# A Minibinder on a Helical Face of a Tail Fiber Assembly Protein

The surface covered by this binder was a helical face of the tail fiber assembly protein from Atlantibacter hermannii, where nonpolar side chains lay among polar and charged ones. The sequence used may represent a single domain.

Target sequence: MKYAIIENGVVTNIVMWDGQVEGEANPFEGLKLIQVNDEQIGIGYTVKKGNFQPPLPSKEQLVTQAMENKQHLIESVSQYVNNKQWPSKLALGRLNNEEKEAFNKWLDYLDELTKIDPSSSPDIEWPKEPQQQ

Starting minibinder, 88 residues: SMSFEELLKEFEKVVDEIHEELKDLGLSEDQKNALKWMLRLGLAAREARGELPHPNPKEAKKVLKKALKEGKDFKEVLKVAEEIAKAQ

Here is the predicted structure of the unmutated complex.
């Protein structure tokens, strides 16, 4: 039978044990063991009221996720602006006032994105994307 | 050493210098702004990826001046500006 060893609400080890203590000292005496049915439960899982949850993301993982999100959002600005051909239309004098205003709002959004510091995770307030046209 | 904002200002200065050095091309204010915005887009994408070292403003100036002197379509010049700022 598969058992999770729990310390301070965290799975620290997984053992196979038949559950027998007769005639010999308990090899796991003083440890908290919970039998686990789910093969996915492993070291680093957290347990609360008998419910197992995947490991919480580390600060490093949260920072990496924020860096990837920032990169994705900035690339999306570039794709949107270039798909609208706003820079080339501006250069040719073909951008009307509404389009210039929209372009400026997207550049302001870009400026806010570049100021995001991923190392401030999880306390990041992502700017809202401008309304698409 | 150089902050993103300082680097951006250096690249915006490159556009102004090209305009002054190539006055006979008659770049409009809108053309200058379009170039500056493409450089901003490229630099922001580079900053988000964490790539270092930053692109050299003097090298970017040389490449952009060459593209303008060669009479490339301005849409192509804008693409060059973004790619220079994104790449080493």
């Amino acid at each position: 039978m598969k058992y999770a060893i729990i310390e301070n609400g965290v799975v620290t080890n997984i053992v196979m044990w038949d559950g027998q203590v007769e005639g010999e000292a308990n090899p796991f005496e003083g440890l908290k063991l919970i039998q686990v049915n789910d093969e996915q439960i492993g070291i680093g899982y957290t347990v609360k009221k008998g419910n197992f949850q995947p490991p919480l993301p580390s600060k490093e993982q949260l920072v990496t996720q924020a860096m990837e999100n920032k990169q994705h959002l900035i690339e999306s600005v570039s794709q949107y602006v270039n798909n609208k051909q706003w820079p080339s239309k501006l250069a040719l004098g073909r951008l009307n006032n509404e389009e210039k205003e929209a372009f400026n709002k997207w550049l302001d959004y870009l400026d806010e994105l570049t100021k995001i510091d991923p190392s401030s995770s999880p306390d990041i307030e992502w700017p809202k994307e401008p309304q698409q046209q | 050493s150089m902050s993103f904002e300082e680097l951006l200002k250096e690249f915006e200065k490159v556009v102004d210098e090209i305009h002054e050095e190539l006055k006979d091309l008659g770049l409009s204010e809108d053309q200058k702004n379009a170039l500056k915005w493409m450089l901003r887009l490229g630099l922001a994408a580079r900053e988000a990826r964490g790539e270092l070292p930053h692109p050299n403003p003097k090298e970017a100036k040389k490449v952009l001046k060459k593209a303008l002197k060669e009479g490339k379509d301005f849409k192509e010049v804008l693409k060059v500006a973004e790619e220079i700022a994104k790449a080493q």

The binder met this face mainly with its second helix, supported by its first and fourth. Nothing was assayed: all structures and all effects on binding were model predictions. Each design was made from the best one so far, called the working design, and compared with it.

## The far end of helix 2

Following A48E, the binder was predicted to bind much more weakly. Its Ala48 had rested against the target's Lys70 and Gln71, but with glutamate there, no reliable complex emerged. A longer, charged side chain may have been hard to accommodate where the helices approached closely.

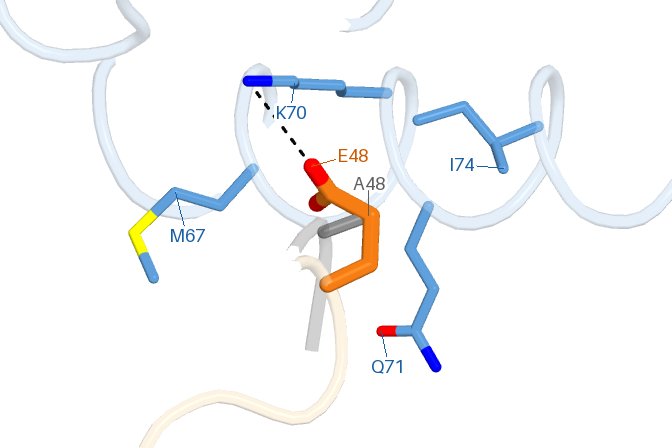
The A48E swap near target Lys70, Gln71 and Ile74, with the old side chain gray, the new one orange and target residues blue. Throughout, dashed lines are the polar contacts of just the one model drawn; a bond that most other predictions lack is treated as absent in the text.

The design combining A44K and A48Q bound more weakly than the working design in the prediction. The binder's Ala44 had touched the target's Ile74 and Leu110, a nonpolar setting likely to disfavor lysine, and glutamine again lengthened position 48. The placement of the binder became uncertain, and the effects of the two swaps could not be separated.

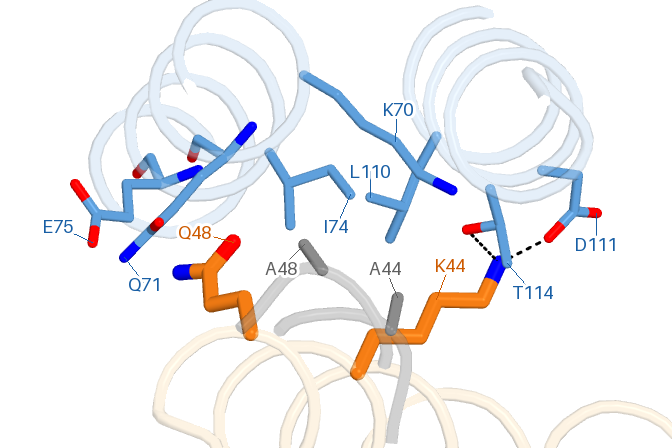
A44K and A48Q beside target Gln71, Ile74 and Leu110.

## The middle of helix 2

With M38V and L41Q, predicted binding improved. Valine kept methionine's contact with the target's Pro87 using a shorter, less flexible side chain. Glutamine gave up leucine's contact with target Leu110 but formed a hydrogen bond to target Ser78.

Nearby, the binder's Trp37 left target Leu90 and reached Val77, Val81 and Pro87, while its Ala44 and Ala48 lost touch with target Leu110 and Lys70, respectively. The gain could have come from either swap or from this resettling. Both swaps entered the working design.

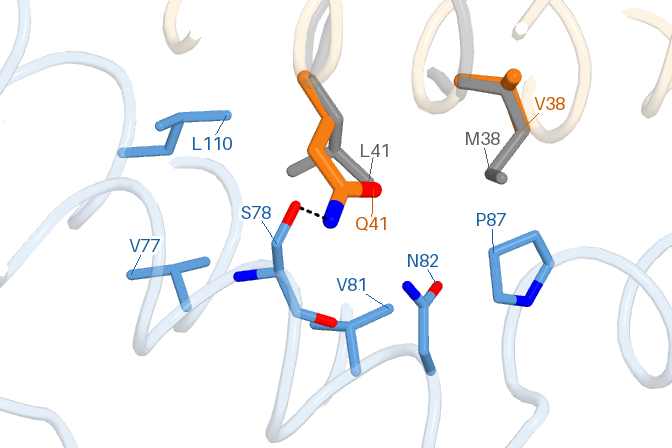
M38V and L41Q near target Ser78, Pro87 and Leu110.

Following A34P and V38P, expected binding fell sharply. Both original residues had leaned on the target's Pro87, and the variant had no dependable docking position. Proline lacks the backbone hydrogen that helical hydrogen bonding requires, so two prolines a turn apart probably distorted helix 2.

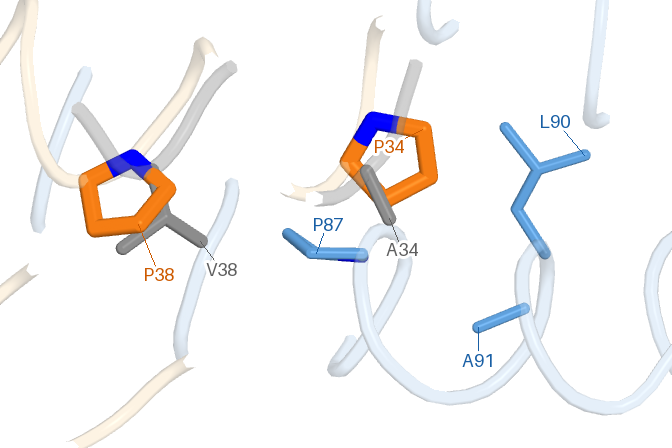
A34P and V38P opposite target Pro87, Leu90 and Ala91.

The W37A variant was predicted to bind far more tightly than the working design. Tryptophan had spread across the target's Val77, Val81, Pro87, Phe103, Leu107 and Leu110, of which alanine retained only Phe103 and Leu107. However, the binder's Ala34 now reached target Ala91, and its Gln41 exchanged packing on target Ser78 for Val81 and Leu110.

The large ring had plausibly propped the helix away from the surface, so that trimming it let its neighbors settle. A residue can touch a great deal and still fit poorly. W37A was carried forward.

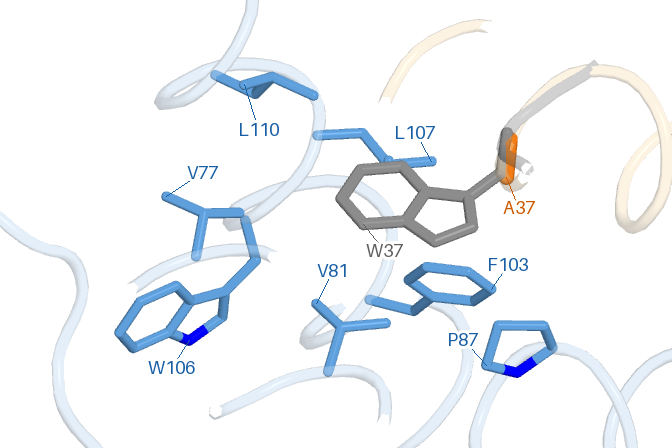
W37A among target Val81, Phe103, Leu107 and Leu110.

With E5V and A34G, modelled binding weakened greatly. The binder's Glu5, on helix 1, had only grazed the target's Lys115, and valine made no consistent contact. Ala34 had nestled against target Pro87, Leu90 and Ala91, whereas glycine merely brushed the first two. Losing that methyl group and making the helix more flexible seemed the likelier cause, although the swaps were not tried separately.

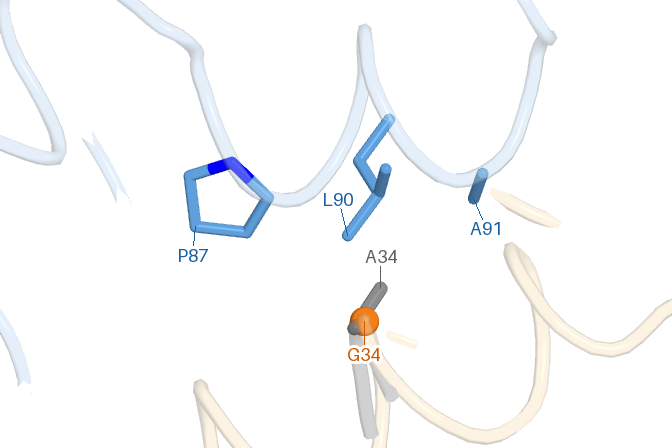
A34G beside target Pro87, Leu90 and Ala91.

Following R40F and Q41L, the binder was expected to bind more strongly. Its Arg40 had lain against the target's Leu110 and formed a salt bridge with Asp111. Phenylalanine surrendered that charge pair but covered Leu107, Leu110 and Asp111. Leucine, restored at position 41, added target Val77 and Ser78 to glutamine's contacts with Val81 and Leu110.

Together they probably buried this largely hydrophobic patch more effectively than the polar pair had. Both swaps joined the working design.

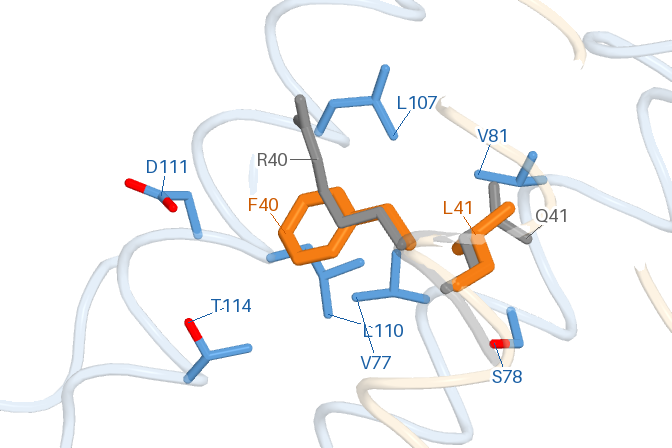
R40F and Q41L facing target Val77, Val81, Leu107, Leu110 and Asp111.

## The hydrophobic patch and its rim

Against this working design, the variant with Q31D and F40R was a much weaker binder by prediction. The binder's Gln31 had rested on the target's Ala91, which the shorter aspartate scarcely reached, and its Ala34 also lost that contact. Arginine recovered the salt bridge to target Asp111 but not the ring's packing on Leu107 and Leu110. The charge pair evidently could not offset the combined losses.

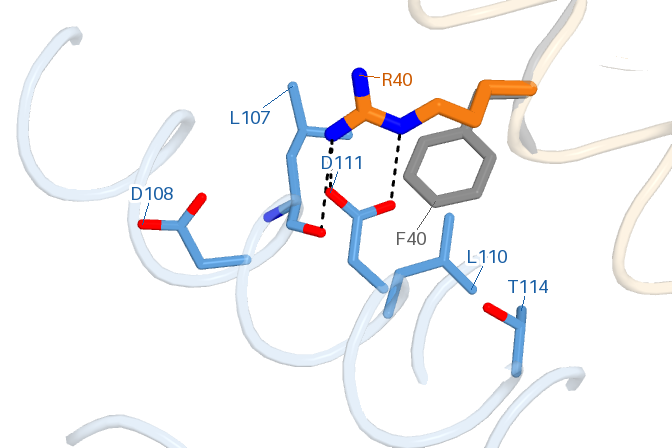
F40R near target Leu107, Leu110 and Asp111.

With L41N and E82Q, computed binding dropped steeply, and no well-defined complex was obtained. The binder's Glu82, on helix 4, had by then only skimmed the target's Asn82, while its Leu41 had engaged Val77, Ser78, Val81 and Leu110. Suspicion therefore fell on asparagine, which was polar and perhaps too short to reach as glutamine once had, but this was not isolated.

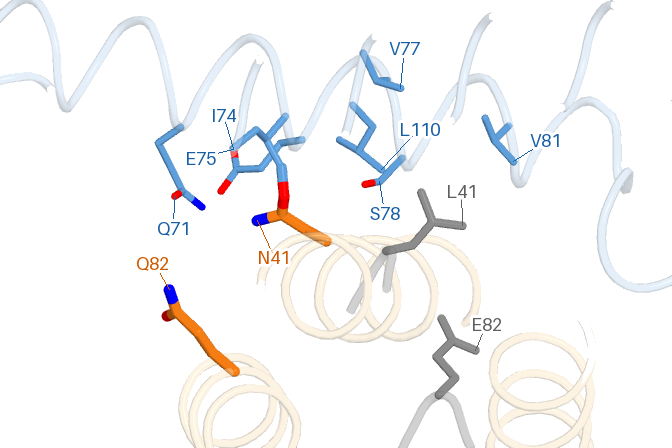
L41N and E82Q with target Val77, Ser78, Val81 and Leu110.

Following L41I and A44L, predicted binding was much weaker. Isoleucine kept the target's Ser78 and Leu110 and reached Leu107, but lost Val77 and Val81. Where the binder's Ala44 had touched only target Leu110, leucine also met Ile74 and Thr114. That added bulk might have wedged the helices apart, though this design alone could not show which swap mattered.

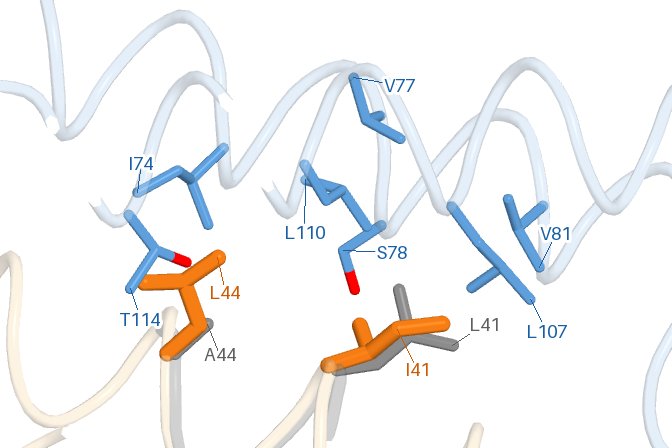
L41I and A44L near target Ile74, Val81, Leu110 and Thr114.

## The edge around target Pro87 and Ala91

The design carrying Q31K and V38Y was predicted to bind far less tightly than the working design. Lysine still lay against the target's Ala91, and tyrosine kept valine's contact with Pro87 while adding a hydrogen bond to target Asn82. The only contact lost was between the binder's Lys75 and target Ser88. Crowding by the ring was possible, but the contacts did not account for so large a decline.

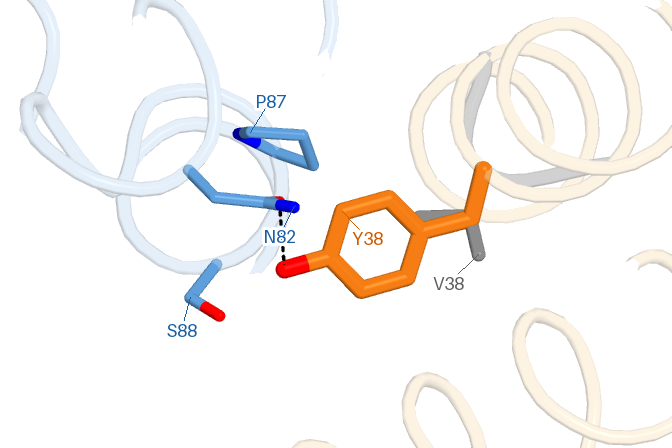
V38Y beside target Asn82, Pro87 and Ser88.

With D30R, expected binding weakened severely. The binder's Asp30 had touched the target's Leu90 and formed a salt bridge with Lys100. Arginine kept Leu90 and reached Gly93, but put a positive charge beside that lysine. Farther along the helix, the binder's Ala37 lost target Leu107 and its Leu41 lost Val77. Turning attraction into repulsion had apparently disturbed the fit well beyond the swap itself.

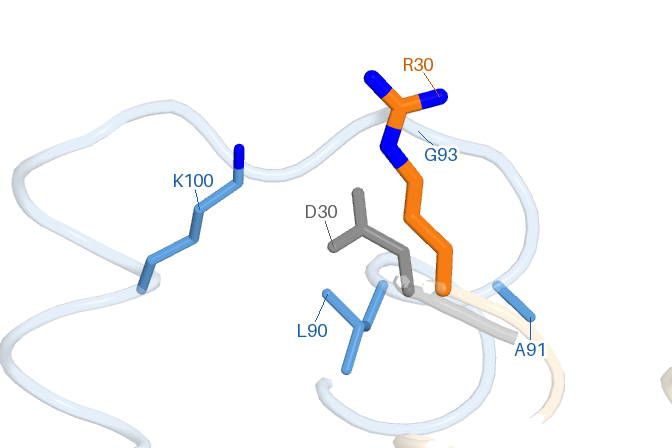
D30R near target Leu90, Gly93 and Lys100.

## Positions 37, 41 and 31

Following A37G, the binder was modelled to bind much more weakly. Alanine had fitted against the target's Phe103 and Leu107, but glycine made only a glancing contact with Leu107, and the binder's Lys75 slipped off target Ser88. Taken with W37A, this suggested room for a small side chain and a need for one, both to fill the space and to steady the helix.

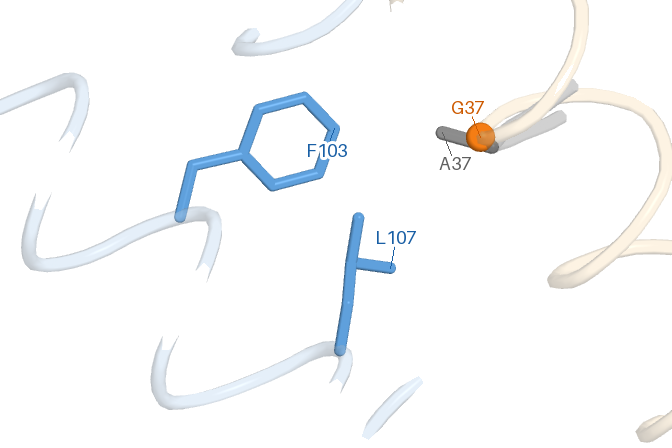
A37G opposite target Phe103 and Leu107.

The L41H variant fell far below the working design in predicted binding. Leucine's fit against the target's Val77, Ser78, Val81 and Leu110 gave way to an unresolved binding arrangement. A flat, polar imidazole ring probably matched this site poorly, lacking both leucine's hydrophobicity and glutamine's flexibility.

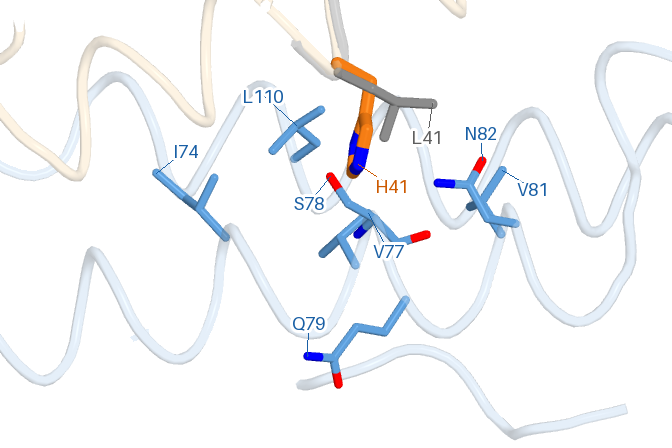
L41H, with the variant overlaid on the earlier design's pose, near target Val77, Ser78, Val81 and Leu110.

With L41V, predicted binding held about steady. Valine lost the target's Val77 and Val81 but kept Ser78 and Leu110, suggesting that a compact aliphatic group sufficed without leucine's full reach. The working design kept leucine.

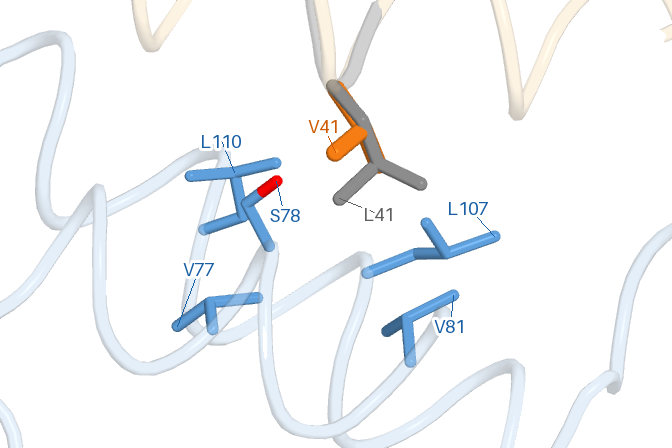
L41V among target Val77, Ser78, Val81 and Leu110.

Following Q31T, the binder was expected to bind about as strongly as before. Threonine replaced glutamine's packing on the target's Ala91 with a hydrogen bond to that residue's backbone. The exchange appeared to be an even one, and the swap was not adopted.

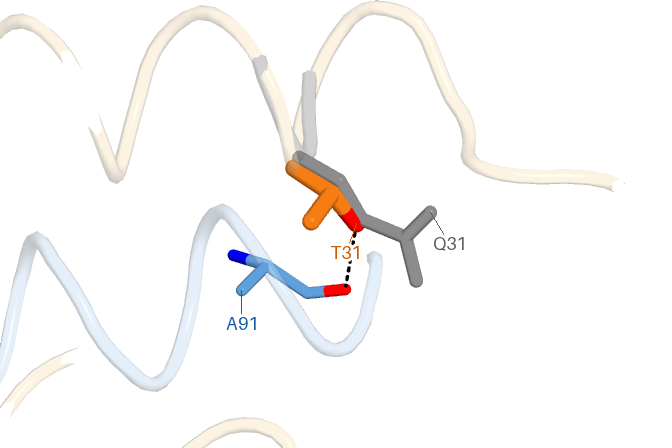
Q31T beside target Ala91.

The L41I variant and the working design bound about equally in the prediction. Isoleucine kept the target's Ser78, Val81 and Leu110 and traded Val77 for Leu107, so the site seemed to accept either isomer. Leucine stayed. Because L41I was tolerated alone, the earlier decline with L41I and A44L pointed to A44L, at least in that pairing.

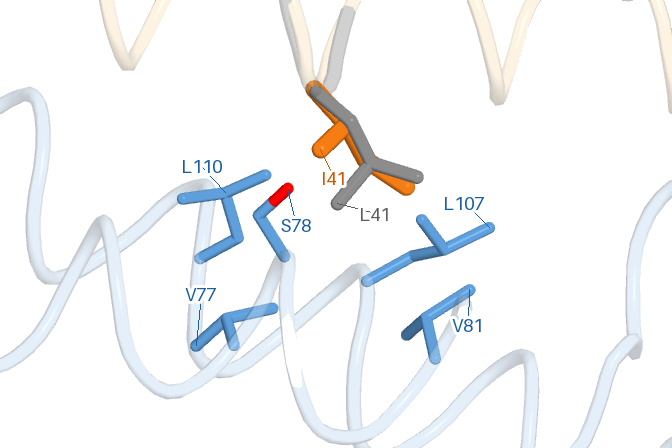
L41I facing target Ser78, Val81, Leu107 and Leu110.

## The complete interface

The best design carried W37A, M38V and R40F, with position 41 back at its original leucine. It had a confidently modelled interface and was predicted to bind far better than the starting design.

Final sequence: SMSFEELLKEFEKVVDEIHEELKDLGLSEDQKNALKAVLFLGLAAREARGELPHPNPKEAKKVLKKALKEGKDFKEVLKVAEEIAKAQ

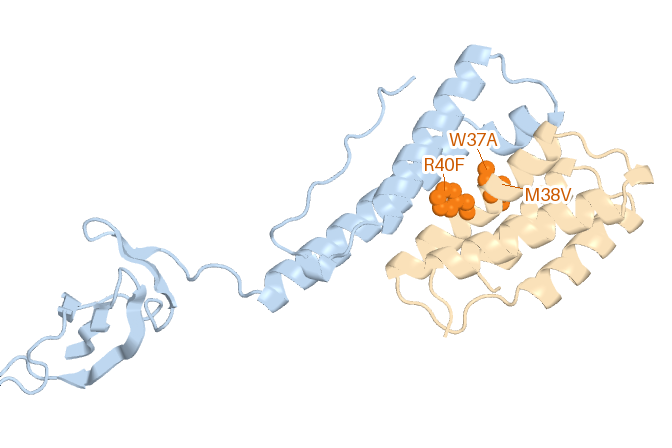
The final complex, with the target pale blue, the binder pale orange and the side chains that differ from the start as orange spheres.

The predictions favored a closely seated helix 2 with nonpolar side chains of the proper size. Binder position 37 called for alanine against target Phe103 and Leu107, with both tryptophan and glycine faring much worse. Position 41 accepted leucine, isoleucine or valine near target Ser78 and Leu110. Phenylalanine at 40, covering target Leu107 and Leu110, was preferred to arginine, although only in paired swaps.

Around this center, the predictions favored keeping alanine at binder positions 34, 44 and 48, valine at 38 against target Pro87, and aspartate at 30 opposite target Lys100. Glutamine or threonine served at 31. The binder's Phe4, Arg49, Phe74, Lys75 and Leu78 added peripheral contacts but were never varied.

The models argued against proline or glycine within the binding helix, longer side chains at 44 and 48, histidine and probably asparagine at 41, and a positive charge facing the target's Lys100.